# A nanobody on the strands and flanking helix of glutaredoxin

The binder covers a stretch of β-strands on glutaredoxin, together with the helix beside them and some nearby loops. Aromatic side chains occupy the middle of this surface, while glutamates and arginines lie around them. Every structure and binding effect described here is a computed prediction, not an experimental finding.

Target sequence: MSDFDQVPGEEPQVDERPRVTVYVKPSGKGLPVCQGCKATLRKLDEAGIPHNKIIVHDDHLELIDELKREATALGVACEMPFVHVYYPATTDETTWFGYQPDKINKLKEDHS

Starting nanobody: EVQLVESGGGLVQAGGSLRLSCVASGIDISYNPMAWYRQPPGNERDWVATIRFGATYYADSVKGRFTVSRDNAKNTLYLQMNSLEPEDTATYYCWDSRNRIWGQGTLVTVSS

The two are predicted to dock like this:
Amino acid sequence: MSDFDQVPGEEPQVDERPRVTVYVKPSGKGLPVCQGCKATLRKLDEAGIPHNKIIVHDDHLELIDELKREATALGVACEMPFVHVYYPATTDETTWFGYQPDKINKLKEDHS
Amino acid sequence: EVQLVESGGGLVQAGGSLRLSCVASGIDISYNPMAWYRQPPGNERDWVATIRFGATYYADSVKGRFTVSRDNAKNTLYLQMNSLEPEDTATYYCWDSRNRIWGQGTLVTVSS
Repeated sequence: MSDFDQVPGEEPQVDERPRVTVYVKPSGKGLPVCQGCKATLRKLDEAGIPHNKIIVHDDHLELIDELKREATALGVACEMPFVHVYYPATTDETTWFGYQPDKINKLKEDHS
Repeated sequence: EVQLVESGGGLVQAGGSLRLSCVASGIDISYNPMAWYRQPPGNERDWVATIRFGATYYADSVKGRFTVSRDNAKNTLYLQMNSLEPEDTATYYCWDSRNRIWGQGTLVTVSS
């Protein structure tokens, strides 16, 4: 049996899948609708991409500070949704703010 | 002078628990993407858990049994390992993804 016995292109190796988390604004009665959050979650669902959702409340001060630092590093406004993609096999990560369907389309390629 | 130092490894019987620590010196890891990896004897290094942006991520093989956390005041990353199994035997490494620094590792041996 050769090294890396898996047939190329047919099955992912264990824990090579990217891990996706979507950070969203609180929703519900009396709150503004985050259209980008809804669009992002819907697009991920339609693409069959597993993901976690974290609701960012105003009192999550350390998390909010961390998100603001990331927005500054990316040169963009800190506006929800925020998407974090972690690649355990390579230790790489990709992040973005806002609804970005092209990035989700590229992420679908990594899951297939 | 920049280093990550793991501790808390040892010999434990199956079903037991251990808590690993990773103390950073020369760098501040408070808001960095931090991870635990493990290398079973004779095998490749496998991802275990990651903490970033207030979220925690786990490999399927450890989900529900292991918990990653950190104490920013102590500049320390933790891995609480419960319900240990012989297949958890490995050298465990701390990884700072932002600075791309590995720790030296701490050996965990789980006997049946």

Numbering is sequential along each chain and follows no antibody scheme. Each mutant carries two swaps in the binder and is compared with the reference, the best design up to that point.

## CDR2 and the middle of the site

The first mutant combines P33K and R52Y. Binder P33, in CDR1, rests against target E93, while R52, in CDR2, forms salt bridges with target E66, E70 and E93 and leans on H84. The pair is predicted to destabilize the complex severely. No reliable binding mode emerges. Tyrosine cannot supply the charge those glutamates probably favor, and a lysine at 33 apparently does not make up for it.

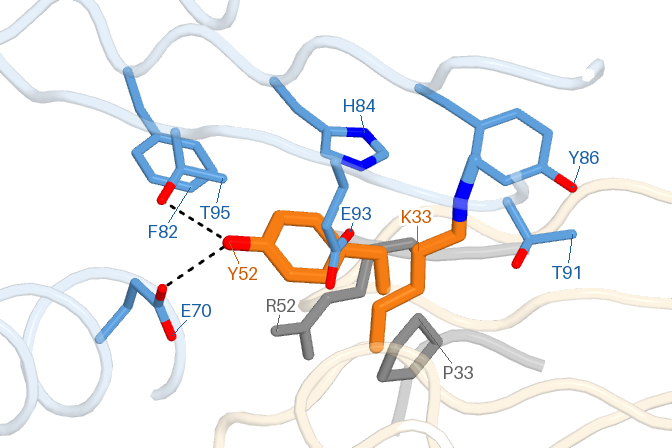
R52Y and P33K near target E70, H84 and E93, with old side chains in gray, new ones in orange and target residues in blue. In every panel, a dashed line is a polar contact in that particular model; the text follows the consensus of the predictions, so the two can differ.

Next come F53V and Y58F, both in CDR2. Binder F53 nestles among target Y23, E66, L67, E70, F82, H84 and T95, its backbone hydrogen-bonding to Y23 and E66, whereas Y58 only grazes target R19. Affinity is expected to fall sharply. The mutant cannot be placed with confidence, and I suspect that valine is too small to fill the ring's pocket.

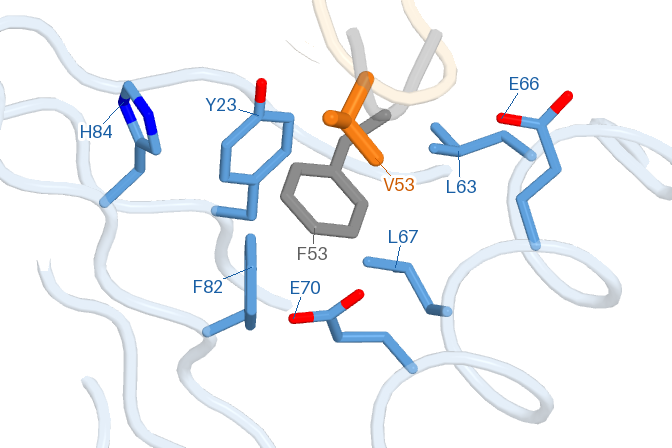
F53V among target Y23, L67, F82 and H84.

R52T is then paired with Y57L. Binder R52 reaches the three glutamates, and Y57, also in CDR2, lies against target R19, T21 and H84, hydrogen-bonding to the last two. These swaps are predicted to destabilize the complex greatly, leaving its geometry uncertain. Threonine is short and neutral and leucine has no hydroxyl, so two sets of polar contacts are probably lost together.

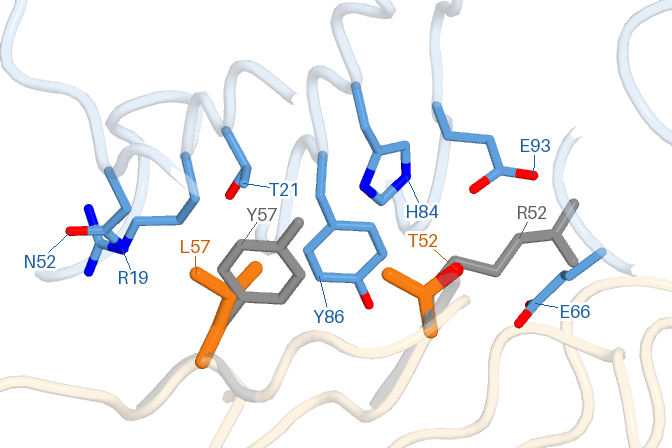
Y57L and R52T, laid onto the reference pose, near target R19, T21, H84 and E93.

R52P and Y57W replace the same glutamate-binding arginine and the same tyrosine over target T21 and H84. A large reduction in affinity is expected, with no dependable pose. Proline removes the charge and may distort the loop, and a bigger ring at 57 offers no rescue.

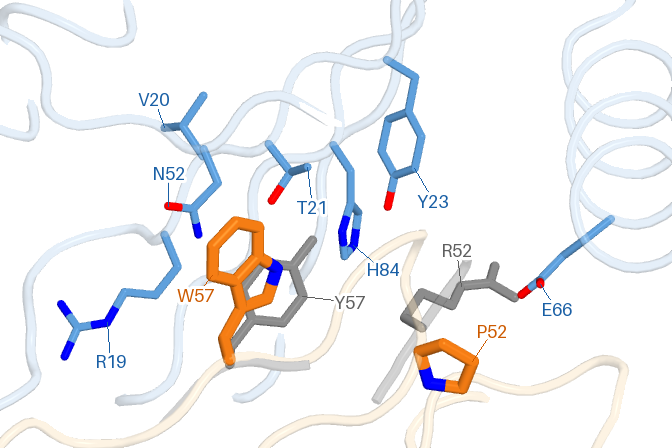
Y57W and R52P, laid onto the reference pose, beside target R19, T21, E66 and H84.

With R52L and S97G, the arginine's salt bridges go along with a CDR3 serine that just brushes target Y86 and T91. The complex is predicted to be strongly destabilized, and the binder finds no convincing position. Since the serine touches so little, the arginine is the likelier cause, although glycine could also loosen CDR3.

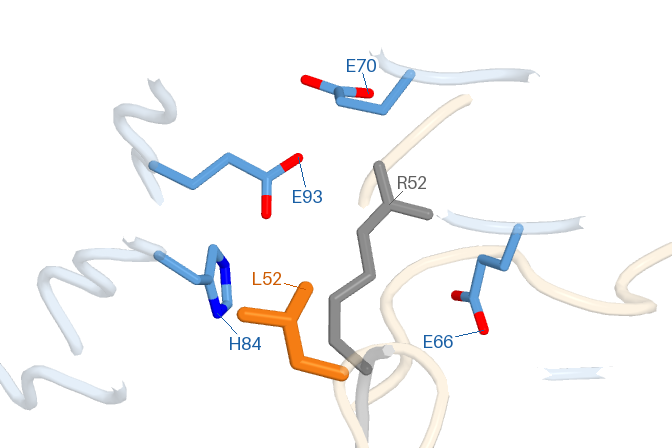
R52L, laid onto the reference pose, facing target E66, E70, H84 and E93.

## The edge around target R19

Y58W and A59D alter two CDR2 residues that make only glancing contact with target R19. This mutant is expected to reduce affinity. W58 has no lasting partner on the target, and D59 still only skims R19, without forming a salt bridge. These marginal contacts do not explain the loss.

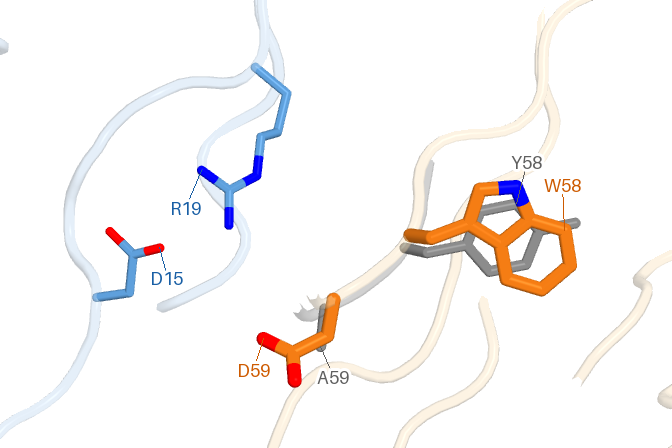
Y58W and A59D near target D15 and R19.

F53D and Y57T replace both the ring in the target's Y23 and F82 pocket and the tyrosine that hydrogen-bonds to target T21 and H84. They are predicted to destabilize the complex heavily, and no trustworthy structure results. An aspartate at 53 would bring negative charge into a partly greasy pocket lined by E66 and E70, which is probably costly.

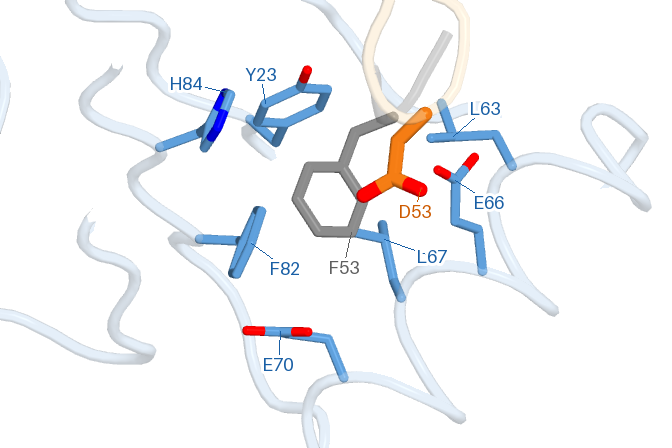
F53D, laid onto the reference pose, among target Y23, E66, E70 and F82.

The following mutant carries P33L and Y57D, replacing the proline against target E93 and the tyrosine across R19, T21 and H84. It is predicted to stabilize the complex and becomes the reference. Binder L33 reaches target Y86 as well as E93, and D57 forms a salt bridge with R19. Added nonpolar contact and a matched charge are both plausible gains, but I cannot separate them.

The surroundings adjust too. Binder S97 gains a hydrogen bond to target E93, Y37 settles against P88, and W102 meets T91, while W47 loses its contact with Y86 and T50 its hydrogen bond to that residue.

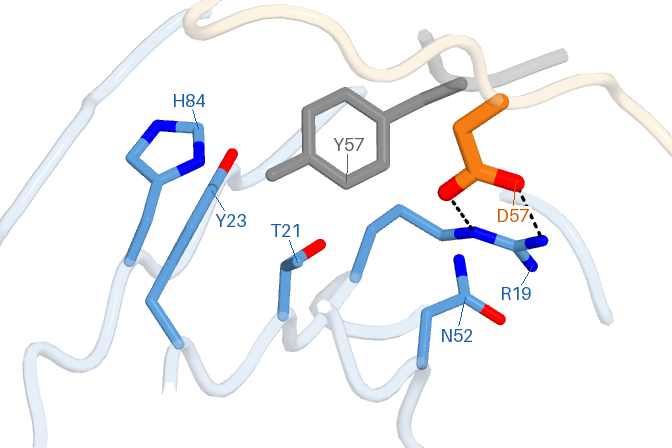
Y57D beside target R19, T21 and H84.

## CDR1, its neighbors and the target helix

R52H and R100Y are made on this reference, where binder R52 bridges to target E93 and R100, in CDR3, lightly touches T91. The expected drop in affinity is large. The binder adopts a different pose, with H52 against target H84 and Y100 against target H60, hydrogen-bonding to E62 and the backbone of L61 and E62. Histidine is shorter than arginine and mostly neutral, so it may fail to anchor the original arrangement.

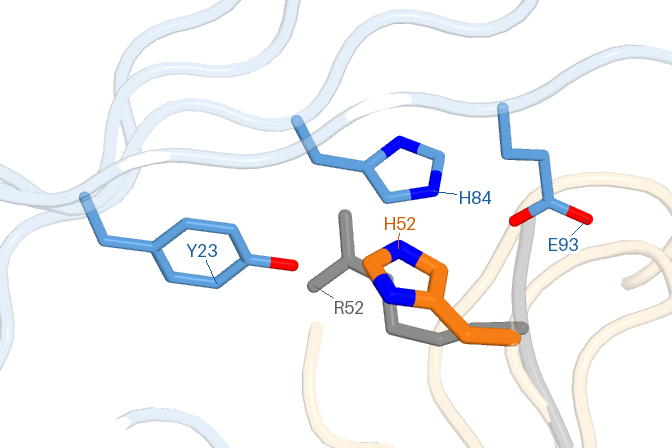
R52H near target Y23, H84 and E93, with the old binder laid onto the new pose.

Y31N comes with T56H. Binder Y31, in CDR1, now lies along target E62 and E66 and hydrogen-bonds to E62, while T56, in CDR2, grazes target N52. Predicted affinity is essentially unchanged, so the reference stays. N31 hydrogen-bonds to target R69 and H56 makes no persistent contact, suggesting that one polar partner on the helix can stand in for another.

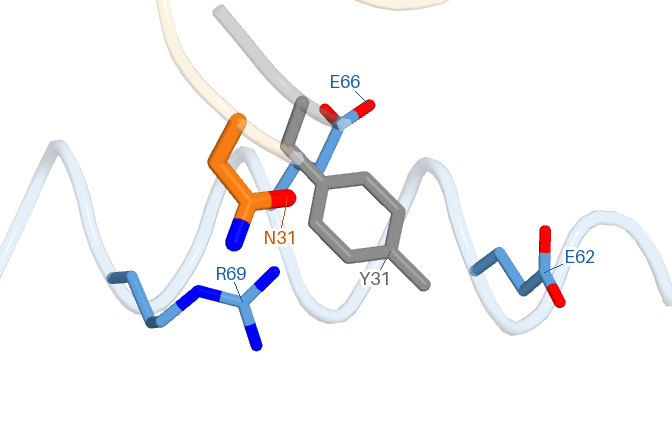
Y31N beside target E62, E66 and R69.

Y31H and L33I change the tyrosine on target E62 and E66 and the leucine on Y86 and E93. Together they are predicted to destabilize the complex. H31 contacts target E66 and hydrogen-bonds to R69, but I33 touches H84 in place of the leucine's partners. Binder T50 also leaves target Y86, although R100 gains a salt bridge to D92. The thinner cover over Y86 may be responsible, perhaps because isoleucine branches closer to the backbone.

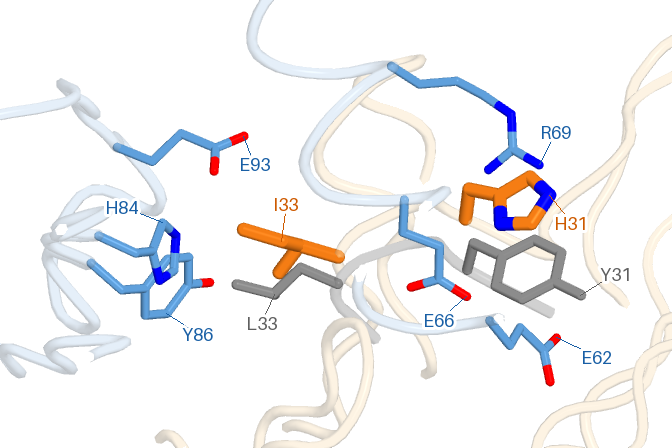
Y31H and L33I near target E66, R69, H84 and Y86.

Y31L and R52G remove the hydrogen bond to target E62 and the salt bridge to E93. This combination is expected to reduce affinity drastically, with no well-defined pose. Glycine leaves nothing to meet the glutamate, which fits the other substitutions at 52, though the leucine may contribute.

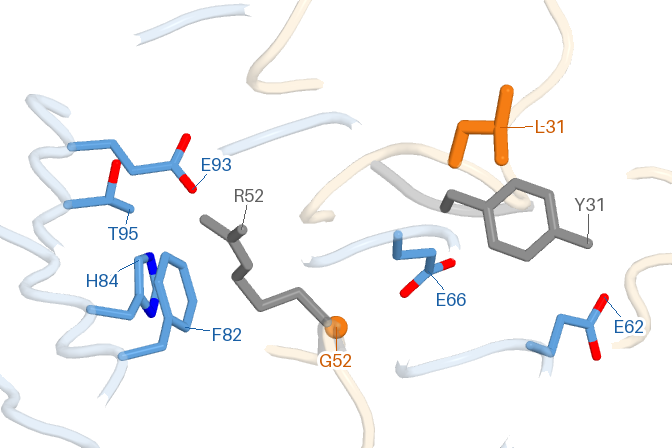
Y31L and R52G, laid onto the reference pose, near target E62, E66, H84 and E93.

In Y31S with T50V, the tyrosine on target E62 and E66 shrinks, and the CDR2 threonine against Y86 loses its hydroxyl. No appreciable change in affinity is expected, and neither swap is kept. S31 touches target E66, V50 stays against Y86, and the backbone of binder R52 gains a hydrogen bond to Y23. Valine matches threonine's shape, and the ring at 31 again looks dispensable.

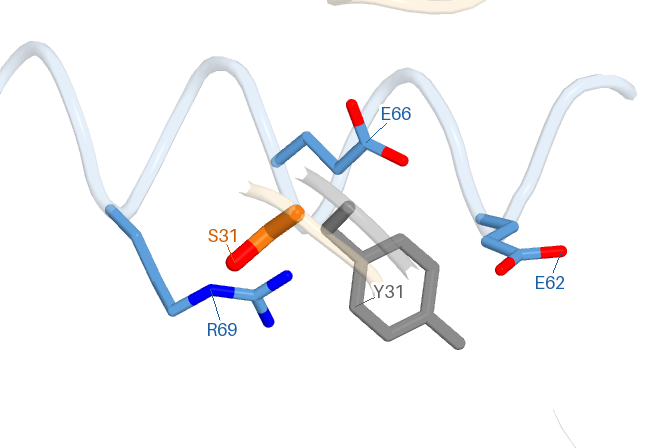
Y31S near target E62, E66 and R69.

L33Y and D57I replace the leucine on target Y86 and E93 and the aspartate paired with R19. A major destabilization of the complex is predicted. The pose shifts: Y33 lies against target H84 and E93, I57 only brushes R19, T21 and N52, and binder Y58 loses its backbone hydrogen bond to R19. Both the missing charge and the extra bulk at 33 could be to blame.

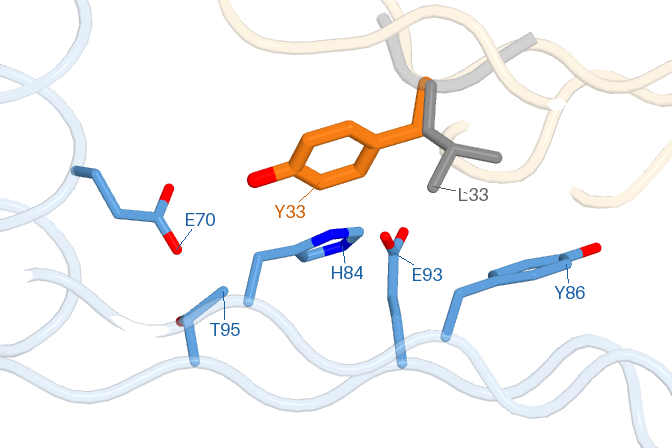
L33Y near target H84, Y86 and E93.

## CDR3 and the strand around target E93

Y31D and S97N change the tyrosine along target E62 and E66 and the serine hydrogen-bonded to E93. They are expected to enhance affinity, and this mutant takes over as the reference. D31 forms a salt bridge with target R69, despite lying near the like charge of E66. N97 keeps the bond to E93 and adds one to the backbone of T91, probably because its amide reaches farther. Either swap could account for the gain.

Binder R100 also hydrogen-bonds to the backbone of target T91, and D57 rests more closely on R19, while Y37 and W102 lose contact with T91.

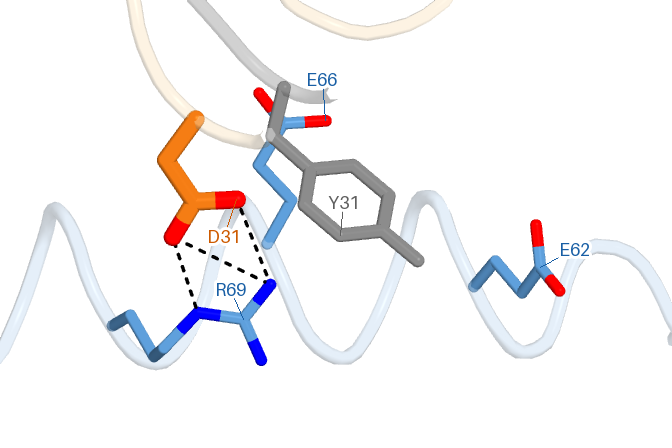
Y31D beside target E62, E66 and R69.

Y58E and N97T replace the tyrosine whose backbone binds target R19 and the asparagine linking T91 and E93. The result is predicted to destabilize the complex. E58 keeps the backbone bond but adds no salt bridge, and T97 merely rests against E93, so the lost amide bonds are a likely cause. Binder F53 also loses target T95 and its backbone bond to E66, and R52 sits less snugly on E93. New contacts from binder Y37 to target T91, F53 to L63 and R100 to D92 apparently do not compensate.

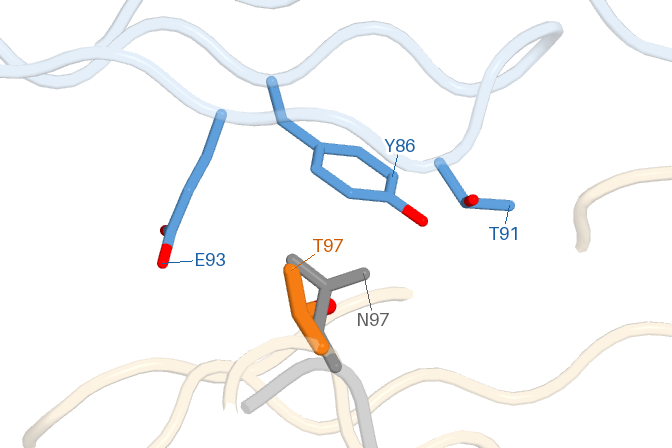
N97T near target Y86, T91 and E93.

## What this surface asks of a binder

The best design carries Y31D, P33L, Y57D and S97N. Its interface is modelled with confidence, and it is predicted to form a far more stable complex than the starting nanobody.

Final nanobody: EVQLVESGGGLVQAGGSLRLSCVASGIDISDNLMAWYRQPPGNERDWVATIRFGATDYADSVKGRFTVSRDNAKNTLYLQMNSLEPEDTATYYCWDNRNRIWGQGTLVTVSS

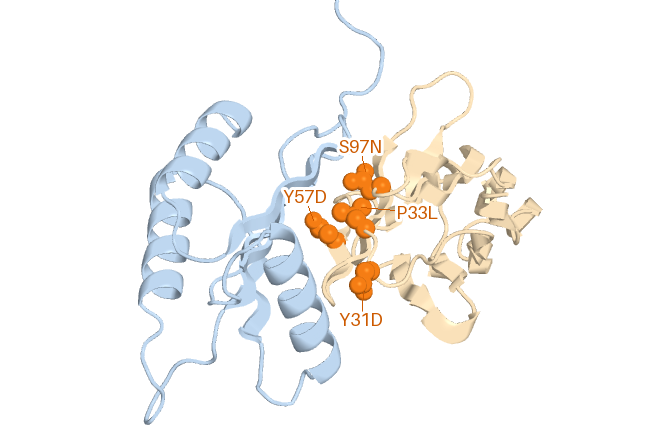
The whole final complex, with the target in pale blue, the binder in pale orange and side chains that differ from the start as orange spheres.

At the center, the predictions favor arginine at binder 52, facing target E70 and E93, and phenylalanine at 53, in the pocket around Y23, L67 and F82. Every mutant replacing either is expected to lose much affinity, although each includes a second swap. Binder Y37, W47 and W95, never varied here, cover target Y86, P88 and T91.

Around that core, they favor aspartates at binder 31 and 57 for target R69 and R19, leucine at 33 against Y86, and asparagine at 97 between T91 and E93. These preferences come from paired swaps, and position 31 also tolerates small neutral polar residues.

The predictions argue against removing the charge at 52, shrinking or charging the ring at 53, putting a hydrophobic side chain at 57, or giving up the hydrogen bonds at 97. Acids at 58 or 59 show no benefit, since nearness to target R19 helps little unless the side chain can actually pair with it.